The starting design is a nanobody that settles into no dependable position on its target, endonuclease III from a Chloroflexota bacterium. All structures and outcomes here come from computation, and none from experiment.

Target sequence: MPRKTELSQRVRATDKILVRVFGNPQLQGGDPVEALVGCILSQATTDAQSDAAYDALIAKYPTWGKLRDARVTDIARVIRASGLANDKARYIKHALQFIERERGKINLDFLNAMGTADARKWLMQMQGVGPKTASIVLLFAQKRPVFPVDTHVHRVTRRLGWISEKTSAEQAHELLEAQIPPKRYYALHVNLIRLGREICRAQNPRCAICPLKDLCAYFQRTQ

Starting nanobody: QVQLQESGGGLVQAGGSLRLSCAASGRISRGSMVGWFRQAPGTEREFVAAIFRRWGITYYADSVKGRFTISIDKAKNTVYLQMNSLKPEDTAVYYCAASEEWSNLGEFEYWGQGTQVTVSS

Predicted structure:
Amino acid sequence: MPRKTELSQRVRATDKILVRVFGNPQLQGGDPVEALVGCILSQATTDAQSDAAYDALIAKYPTWGKLRDARVTDIARVIRASGLANDKARYIKHALQFIERERGKINLDFLNAMGTADARKWLMQMQGVGPKTASIVLLFAQKRPVFPVDTHVHRVTRRLGWISEKTSAEQAHELLEAQIPPKRYYALHVNLIRLGREICRAQNPRCAICPLKDLCAYFQRTQ
Amino acid sequence: QVQLQESGGGLVQAGGSLRLSCAASGRISRGSMVGWFRQAPGTEREFVAAIFRRWGITYYADSVKGRFTISIDKAKNTVYLQMNSLKPEDTAVYYCAASEEWSNLGEFEYWGQGTQVTVSS
């Protein structure tokens, strides 16, 4: 347990430093159906391509009902730039149909009455919705106490020494949740992504300007 | 090619409220960040508030937390700054700014012409 306590202290120190550098982001929450559709579009593509695909989709189908009723081939054409467009179009349409069949309307607010584990299992019944997509929907739309591990978070937390070099993203989610105060999940997640995009890059990390040098195993190892 | 137009500025007594609007004439993408900055005469421009559209993540300067609220109306392509409990030190020209990417708060690419807010004691 002493190593968990020491890691927890390093996590909290890191969080304070990142708040000073990037601010303390506040999460307003949002429509979980929007978050779900956005996450499906983001699979195996860039943020720019998935954002453009989402904007095109909503411009053509301004309600979830209209999107549900669209033909898969027409949806795929609209989102072609996102890649995997046929699969994504099928997943989106089937998700909207599933939600309506199970709940009578295209709305996910009922998940608020469920425990987090049950809500995650419910979301994962939909084809194309894995653990990562479910966790993102629960965190960002409903402010639930989950900590998603994307490629930036995975890379940065490995380099900081919070998880081992061999820890998978799936394994990392549970390990990191144990060390981070639940009230800090979304702000720390956001700030770790910003660090990973701007400073702790996959190629040529900018360690010389990194505010976490004194807390970073990678930096100490690579001197 | 985003053009930004602020409105809603004016003269208000201390303790009063104003709501600033920022209408965009071009597409504000889901991945965009939109913010408000202000500049009083003889001072440097300072950050006020920003919102990252994709996730609805908001940021506030310490001097305005609890008094100002940033929000977005996606259908109208408009960002708002609700300013409550106004103080004379809030007097400034307020600028709307946007970036097509989630960027550092000082690296916005598009700027409006500004709207004057004057808070009298």
């Amino acid at each position: 347990m002493p190593r968990k306590t020491e890691l927890s202290q390093r996590v909290r120190a890191t969080d304070k430093i990142l708040v000073r550098v990037f601010g303390n982001p506040q999460l307003q929450g949002g429509d979980p159906v929007e978050a779900l559709v956005g996450c499906i579009l983001s699979q195996a593509t860039t943020d720019a391509q998935s954002d453009a695909a989402y904007d095109a989709l909503i411009a053509k189908y301004p309600t979830w009902g209209k999107l549900r009723d669209a033909r898969v081939t027409d949806i795929a054409r609209v989102i072609r730039a996102s890649g995997l467009a046929n699969d994504k179009a099928r997943y989106i349409k089937h998700a909207l149909q599933f939600i309506e069949r199970e709940r009578g309307k295209i709305n996910l607010d009922f998940l608020n009455a469920m425990g987090t584990a049950d809500a995650r299992k419910w979301l994962m019944q939909m084809q194309g919705v894995g653990p990562k997509t479910a966790s993102i929907v629960l965190l960002f739309a409903q402010k639930r106490p989950v900590f998603p591990v994307d490629t930036h978070v995975h890379r940065v937390t490995r380099r900081l020494g919070w998880i081992s070099e061999k820890t998978s993203a799936e394994q990392a989610h549970e390990l990191l949740e144990a060390q981070i105060p639940p009230k800090r999940y979304y702000a720390l997640h956001v700030n770790l992504i910003r660090l990973g995009r701007e400073i702790c890059r996959a190629q040529n990390p900018r360690c010389a300007i990194c505010p976490l040098k004194d807390l970073c195993a990678y930096f100490q190892r690579t001197q | 090619q985003v053009q930004l137009q602020e409105s809603g500025g004016g003269l208000v007594q201390a303790g009063g409220s104003l709501r600033l609007s920022c209408a965009a004439s071009g597409r504000i993408s889901r991945g965009s960040m939109v913010g408000w900055f202000r500049q009083a005469p003889g001072t440097e421009r300072e950050f006020v508030a920003a919102i990252f559209r994709r996730w609805g993540i908001t940021y506030y300067a310490d001097s305005v937390k609890g008094r100002f609220t940033i929000s977005i109306d996606k259908a109208k392509n408009t960002v708002y700054l609700q300013m409550n409990s106004l103080k004379p030190e809030d007097t400034a020209v307020y600028y709307c700014a946007a970036s097509e990417e989630w960027s550092n708060l000082g690296e916005f690419e598009y700027w409006g012409q500004g709207t004057q807010v004057t808070v009298s004691s």

Residues are numbered sequentially along each chain, not by an antibody scheme. Each trial is made on, and compared with, the best design so far, called the incumbent.

The first trial, W55N, replaces the binder's Trp55 in CDR2, which has no assignable contacts. What is the expected affinity change? A decrease, so the starting design stays. The variant is also unsettled, leaving no contacts to explain the loss.

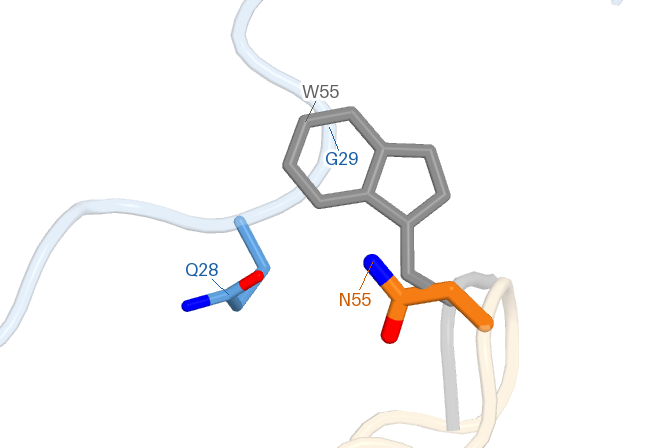
W55N near target Gln28 and Gly29, with the old binder laid onto the new pose, the old side chain gray, the new one orange and the target's residues blue. These views use one predicted model apiece and draw its polar contacts as dashes; the discussion ignores those that don't recur across predictions.

I51T makes the binder's Ile51 in CDR2, also without known partners, smaller and more polar. What happens to predicted binding? It probably stays level, and the substitution is not kept. The pose remains uncertain.

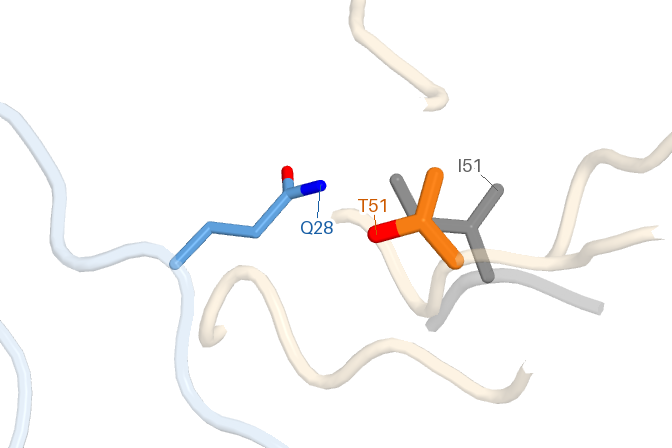
I51T with target Gln28.

G31S and G56S give side chains to binder glycines in CDR1 and CDR2, neither reliably placed. Does the pair make a weaker binder? Yes, it is predicted to, and is dropped. No clear pose emerges, and neither serine can be blamed individually.

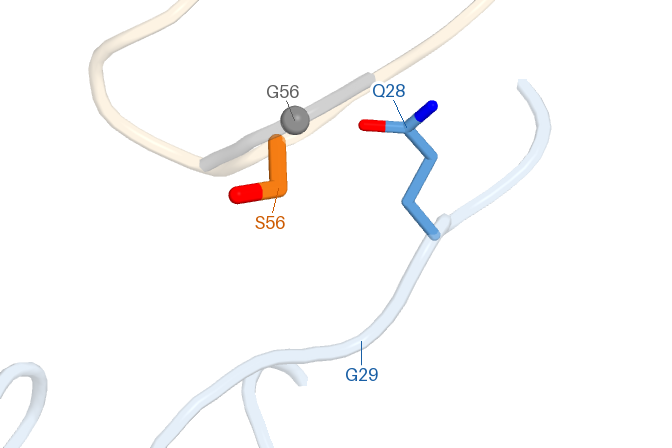
G56S with target Gln28 and Gly29.

I57R puts a positive charge in place of the binder's Ile57 in CDR2, whose partners are undefined. Would the modelled complex be more or less stable? Less stable, so isoleucine stays. Without a trustworthy pose, the cause is unclear.

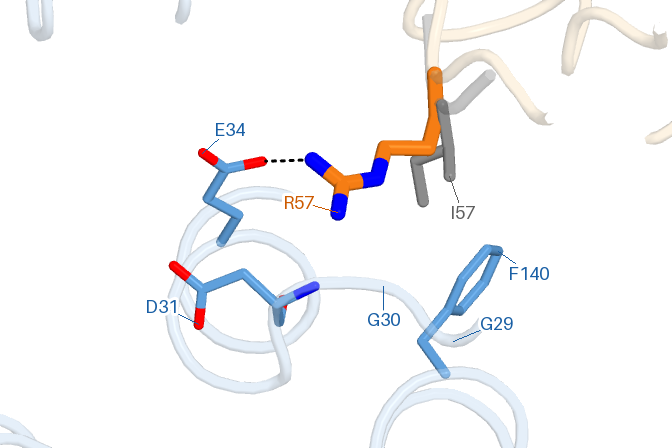
I57R near target Gly29, Gly30, Asp31, Glu34 and Phe140, with the old binder laid onto the new pose.

G56Y puts an aromatic ring at the binder's Gly56, which has no established contacts. Does it sacrifice predicted binding strength? No, strength improves greatly, and this variant becomes the incumbent. The nanobody now has a defined pose. Tyr56 forms a backbone-to-backbone hydrogen bond with target Gln28, rests against Gly30 and Glu34, and hydrogen-bonds to Glu34. The ring probably anchors CDR2 by covering a glycine-rich loop while its hydroxyl reaches the acid, a span too long for glycine or serine.

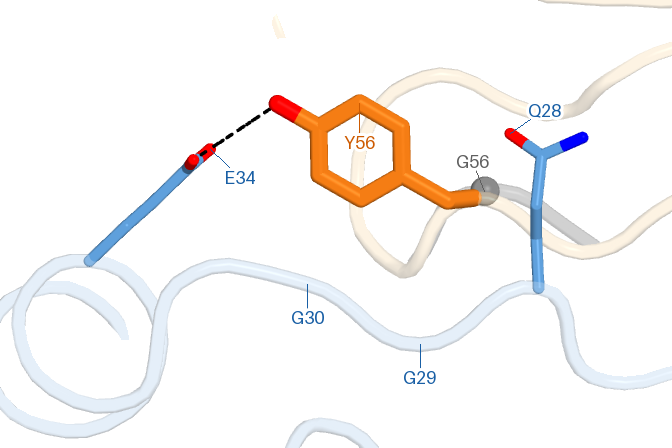
G56Y with target Gln28, Gly29, Gly30 and Glu34.

R30Y and R54K come together. The binder's Arg30 in CDR1 forms salt bridges with target Glu34 and Asp51, leans on Asp51 and Tyr54, and has a backbone hydrogen bond with Asp55. Its Arg54 in CDR2 touches target Asp47 and pairs with Asp51. Keep or toss, going by predicted binding? Keep; binding improves, giving a new incumbent. Tyr30 gives up the salt bridges but lies against target Glu34, Asp51 and Tyr54, preserving the bond with Asp55. Lys54 leaves Asp47 and sits against Asp51, still in a salt bridge. A broad ring may suit this helical surface while lysine suffices for charge pairing, but neither substitution can be credited alone.

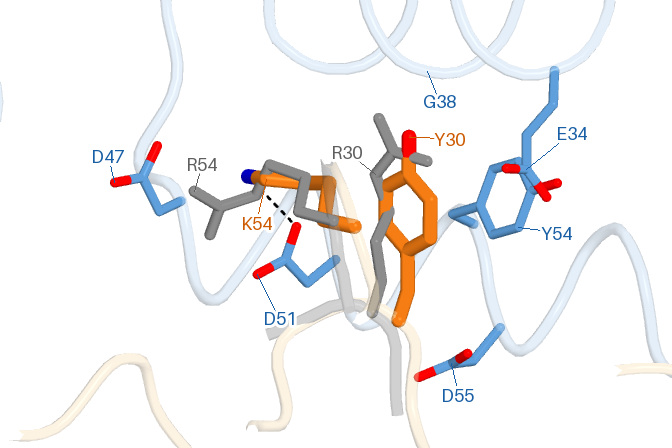
R30Y and R54K with target Glu34, Gly38, Asp47, Asp51, Tyr54 and Asp55.

R27Q and S103L alter the binder's Arg27 in CDR1, which hydrogen-bonds to the backbone of target Asp55 and touches Ala59, and its Ser103 in CDR3, which grazes target Arg194. What is the expected affinity change? None to speak of, so the incumbent stands. Gln27 hydrogen-bonds to Asp55 but loses Ala59, Leu103 makes a backbone hydrogen bond with Arg194, and binder Tyr59 picks up target Gly23. These small gains and losses may cancel.

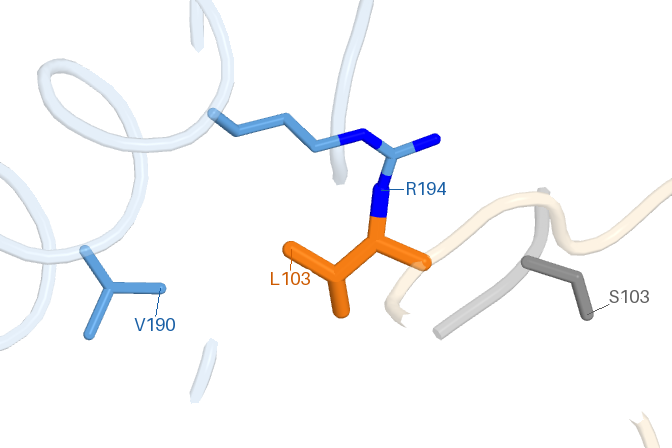
S103L with target Val190 and Arg194.

T58A trims the binder's Thr58 in CDR2, which bonds to the backbone of target Gln26 through both backbone and side chain, and rests on Gln28. What happens to predicted binding? It probably improves, and Ala58 is carried forward. Alanine retains the backbone pairing and the contact with Gln28. Elsewhere, binder Tyr59 gains a hydrogen bond to target Arg194 and Tyr60 one to Gln28, while Thr69 meets Gln28. Binder Ile70 and Asn104 lose their bonds to Gln28 and Arg194, respectively. The smaller side chain may let its neighbours settle more favorably.

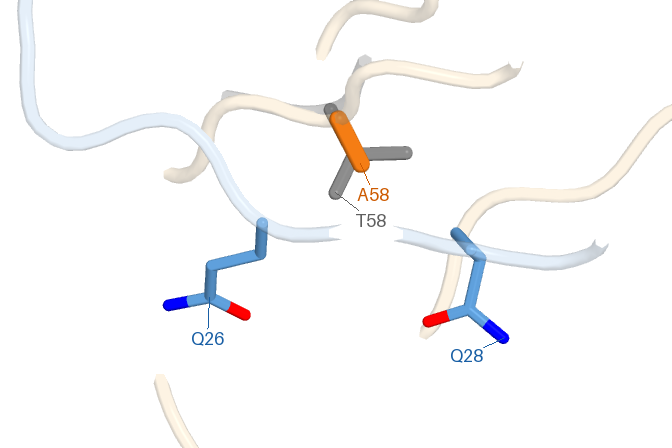
T58A with target Gln26 and Gln28.

W102E replaces the binder's Trp102 in CDR3, which lies against target Val190 and Arg194. Does this make a weaker binder? Yes, a much weaker one by prediction, so tryptophan stays. Glu102 forms a salt bridge with target Arg197 but loses the ring's packing. Other contacts shift: binder Arg27 pairs with target Asp55, for example, while Ser103 loses its bond with Arg194. An exposed charge pair probably cannot repay the loss of a large nonpolar surface.

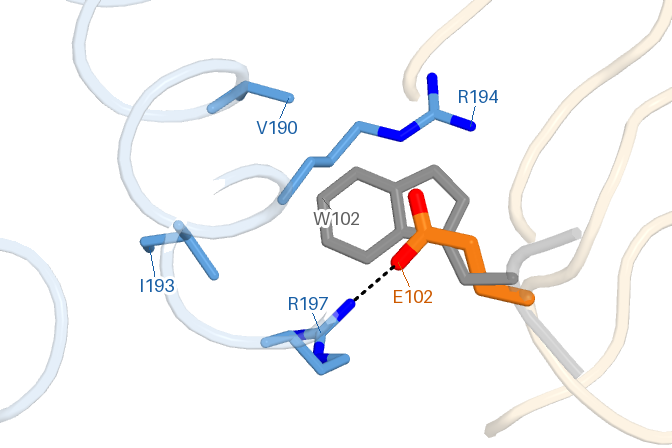
W102E with target Val190, Ile193, Arg194 and Arg197.

F108Y and E109D alter the binder's Phe108 and Glu109 in CDR3, neither in lasting contact with the target. Would the modelled complex be more or less stable? About equally stable, and the pair is not kept. The new residues also stay clear, which probably explains the result. Binder Trp102 adds contact with target Ile193, while Ser103 loses its bond with Arg194.

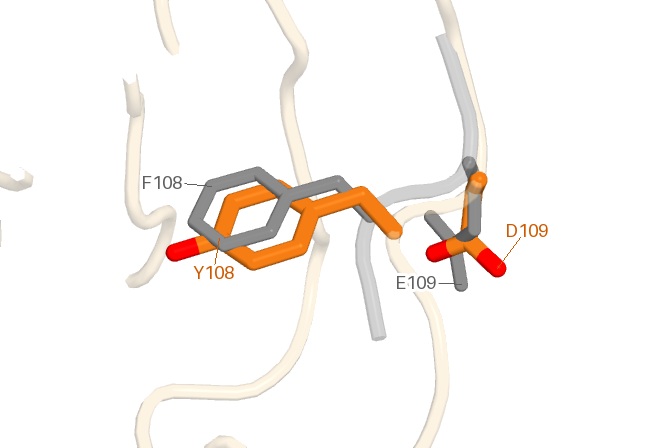
F108Y and E109D, with no target residue close enough to draw.

G106E adds an acid at the binder's Gly106, another CDR3 residue without a regular partner. Does it sacrifice predicted binding strength? No, strength is preserved, and the incumbent stands. Glu106 finds no partner either, so its charge seems too remote to matter.

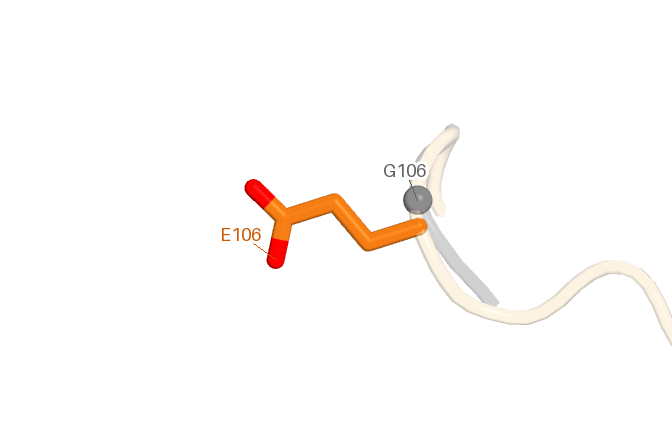
G106E, with no target residue near enough to show.

Y59K replaces the binder's Tyr59 in CDR2, which lies along target Gly23, Asn24 and Pro25 and hydrogen-bonds to Arg194. Keep or toss, going by predicted binding? Toss; binding worsens sharply. Lys59 loses those contacts and brings a positive charge close to Arg194. Lost packing and repulsion probably act together, and new contacts elsewhere, such as binder Ile57 with target Tyr186, do not compensate.

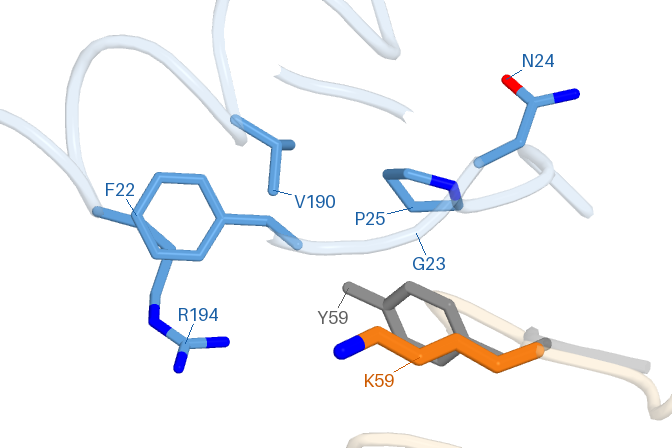
Y59K with target Phe22, Gly23, Asn24, Pro25, Val190 and Arg194.

W55Y changes the binder's Trp55, which now nestles against target Phe140 and Ile193. What is the expected affinity change? None to speak of, and Trp55 remains. Tyr55 keeps Phe140 but loses Ile193. An aromatic ring against Phe140 may be enough, which would fit the poorer result with asparagine, although that trial lacked a reliable pose.

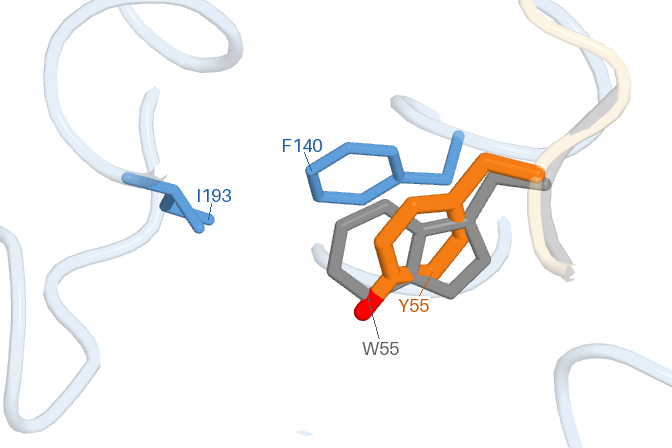
W55Y with target Phe140 and Ile193.

S99A and S103G remove hydroxyls from the binder's CDR3, where Ser99 has no consistent partner and Ser103 has a backbone hydrogen bond with target Arg194. What happens to predicted binding? It probably stays level, so the incumbent holds. Ala99 stays off the target, Gly103 keeps the bond, and binder Trp102 reaches target Ile193. Neither hydroxyl appears to be needed.

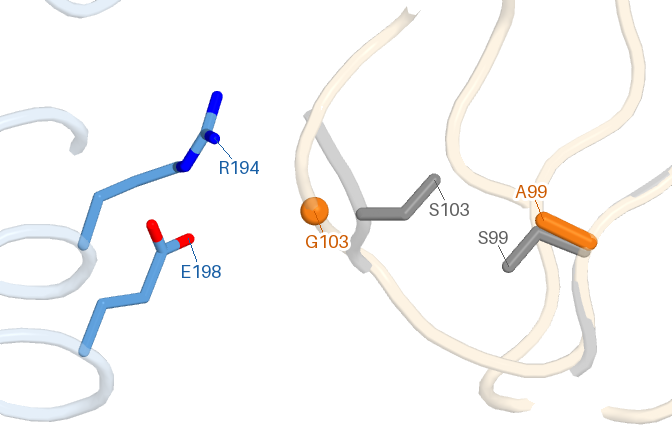
S103G and S99A with target Arg194 and Glu198.

S103G alone removes the side chain of that same serine, bonded to target Arg194. Does it make a weaker binder? Not weaker, just equivalent in the prediction, and it is not adopted. Here Gly103 only brushes Arg194, suggesting that even the backbone bond contributes little.

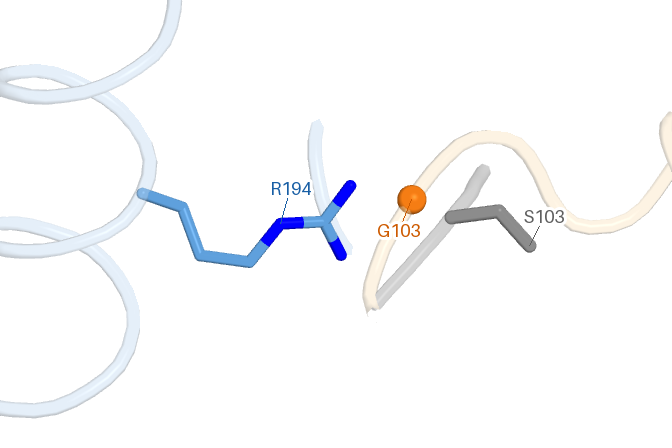
S103G with target Arg194.

The best design overall carries R30Y, R54K, G56Y and T58A. It has a confidently modelled interface and is predicted to bind far better than the start.

Final nanobody: QVQLQESGGGLVQAGGSLRLSCAASGRISYGSMVGWFRQAPGTEREFVAAIFRKWYIAYYADSVKGRFTISIDKAKNTVYLQMNSLKPEDTAVYYCAASEEWSNLGEFEYWGQGTQVTVSS

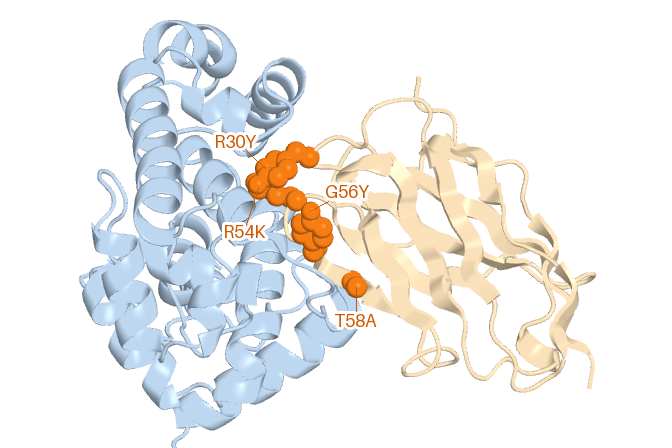
The whole final complex, with the target pale blue, the binder pale orange and the side chains that differ from the start as orange spheres.

For this target, the predictions favor an interface led by CDR2, running along the target's loop from Gly23 to Gly30. They favor tyrosine at binder position 56 to cover that loop and reach target Glu34, a small residue at 58 pairing backbones with Gln26, and tyrosine at 59 spanning the loop and Arg194. Binder framework residues Tyr60 and Thr69 add support at target Gln28.

The target's nonpolar patch of Phe140, Val190 and Ile193 appears to want tryptophan or tyrosine at binder position 55, a hydrophobic residue such as isoleucine at 57, and tryptophan at 102. Its acidic Asp31, Glu34 and Asp51 are met by binder Arg53, Lys54 and Lys74, with Tyr30 lying alongside. Binder positions 103, 106, 108 and 109 tolerate the changes tried but offer no predicted gain. The predictions argue against trading packed aromatic rings for charges, even to gain a salt bridge, and especially against placing a positive charge beside target Arg194.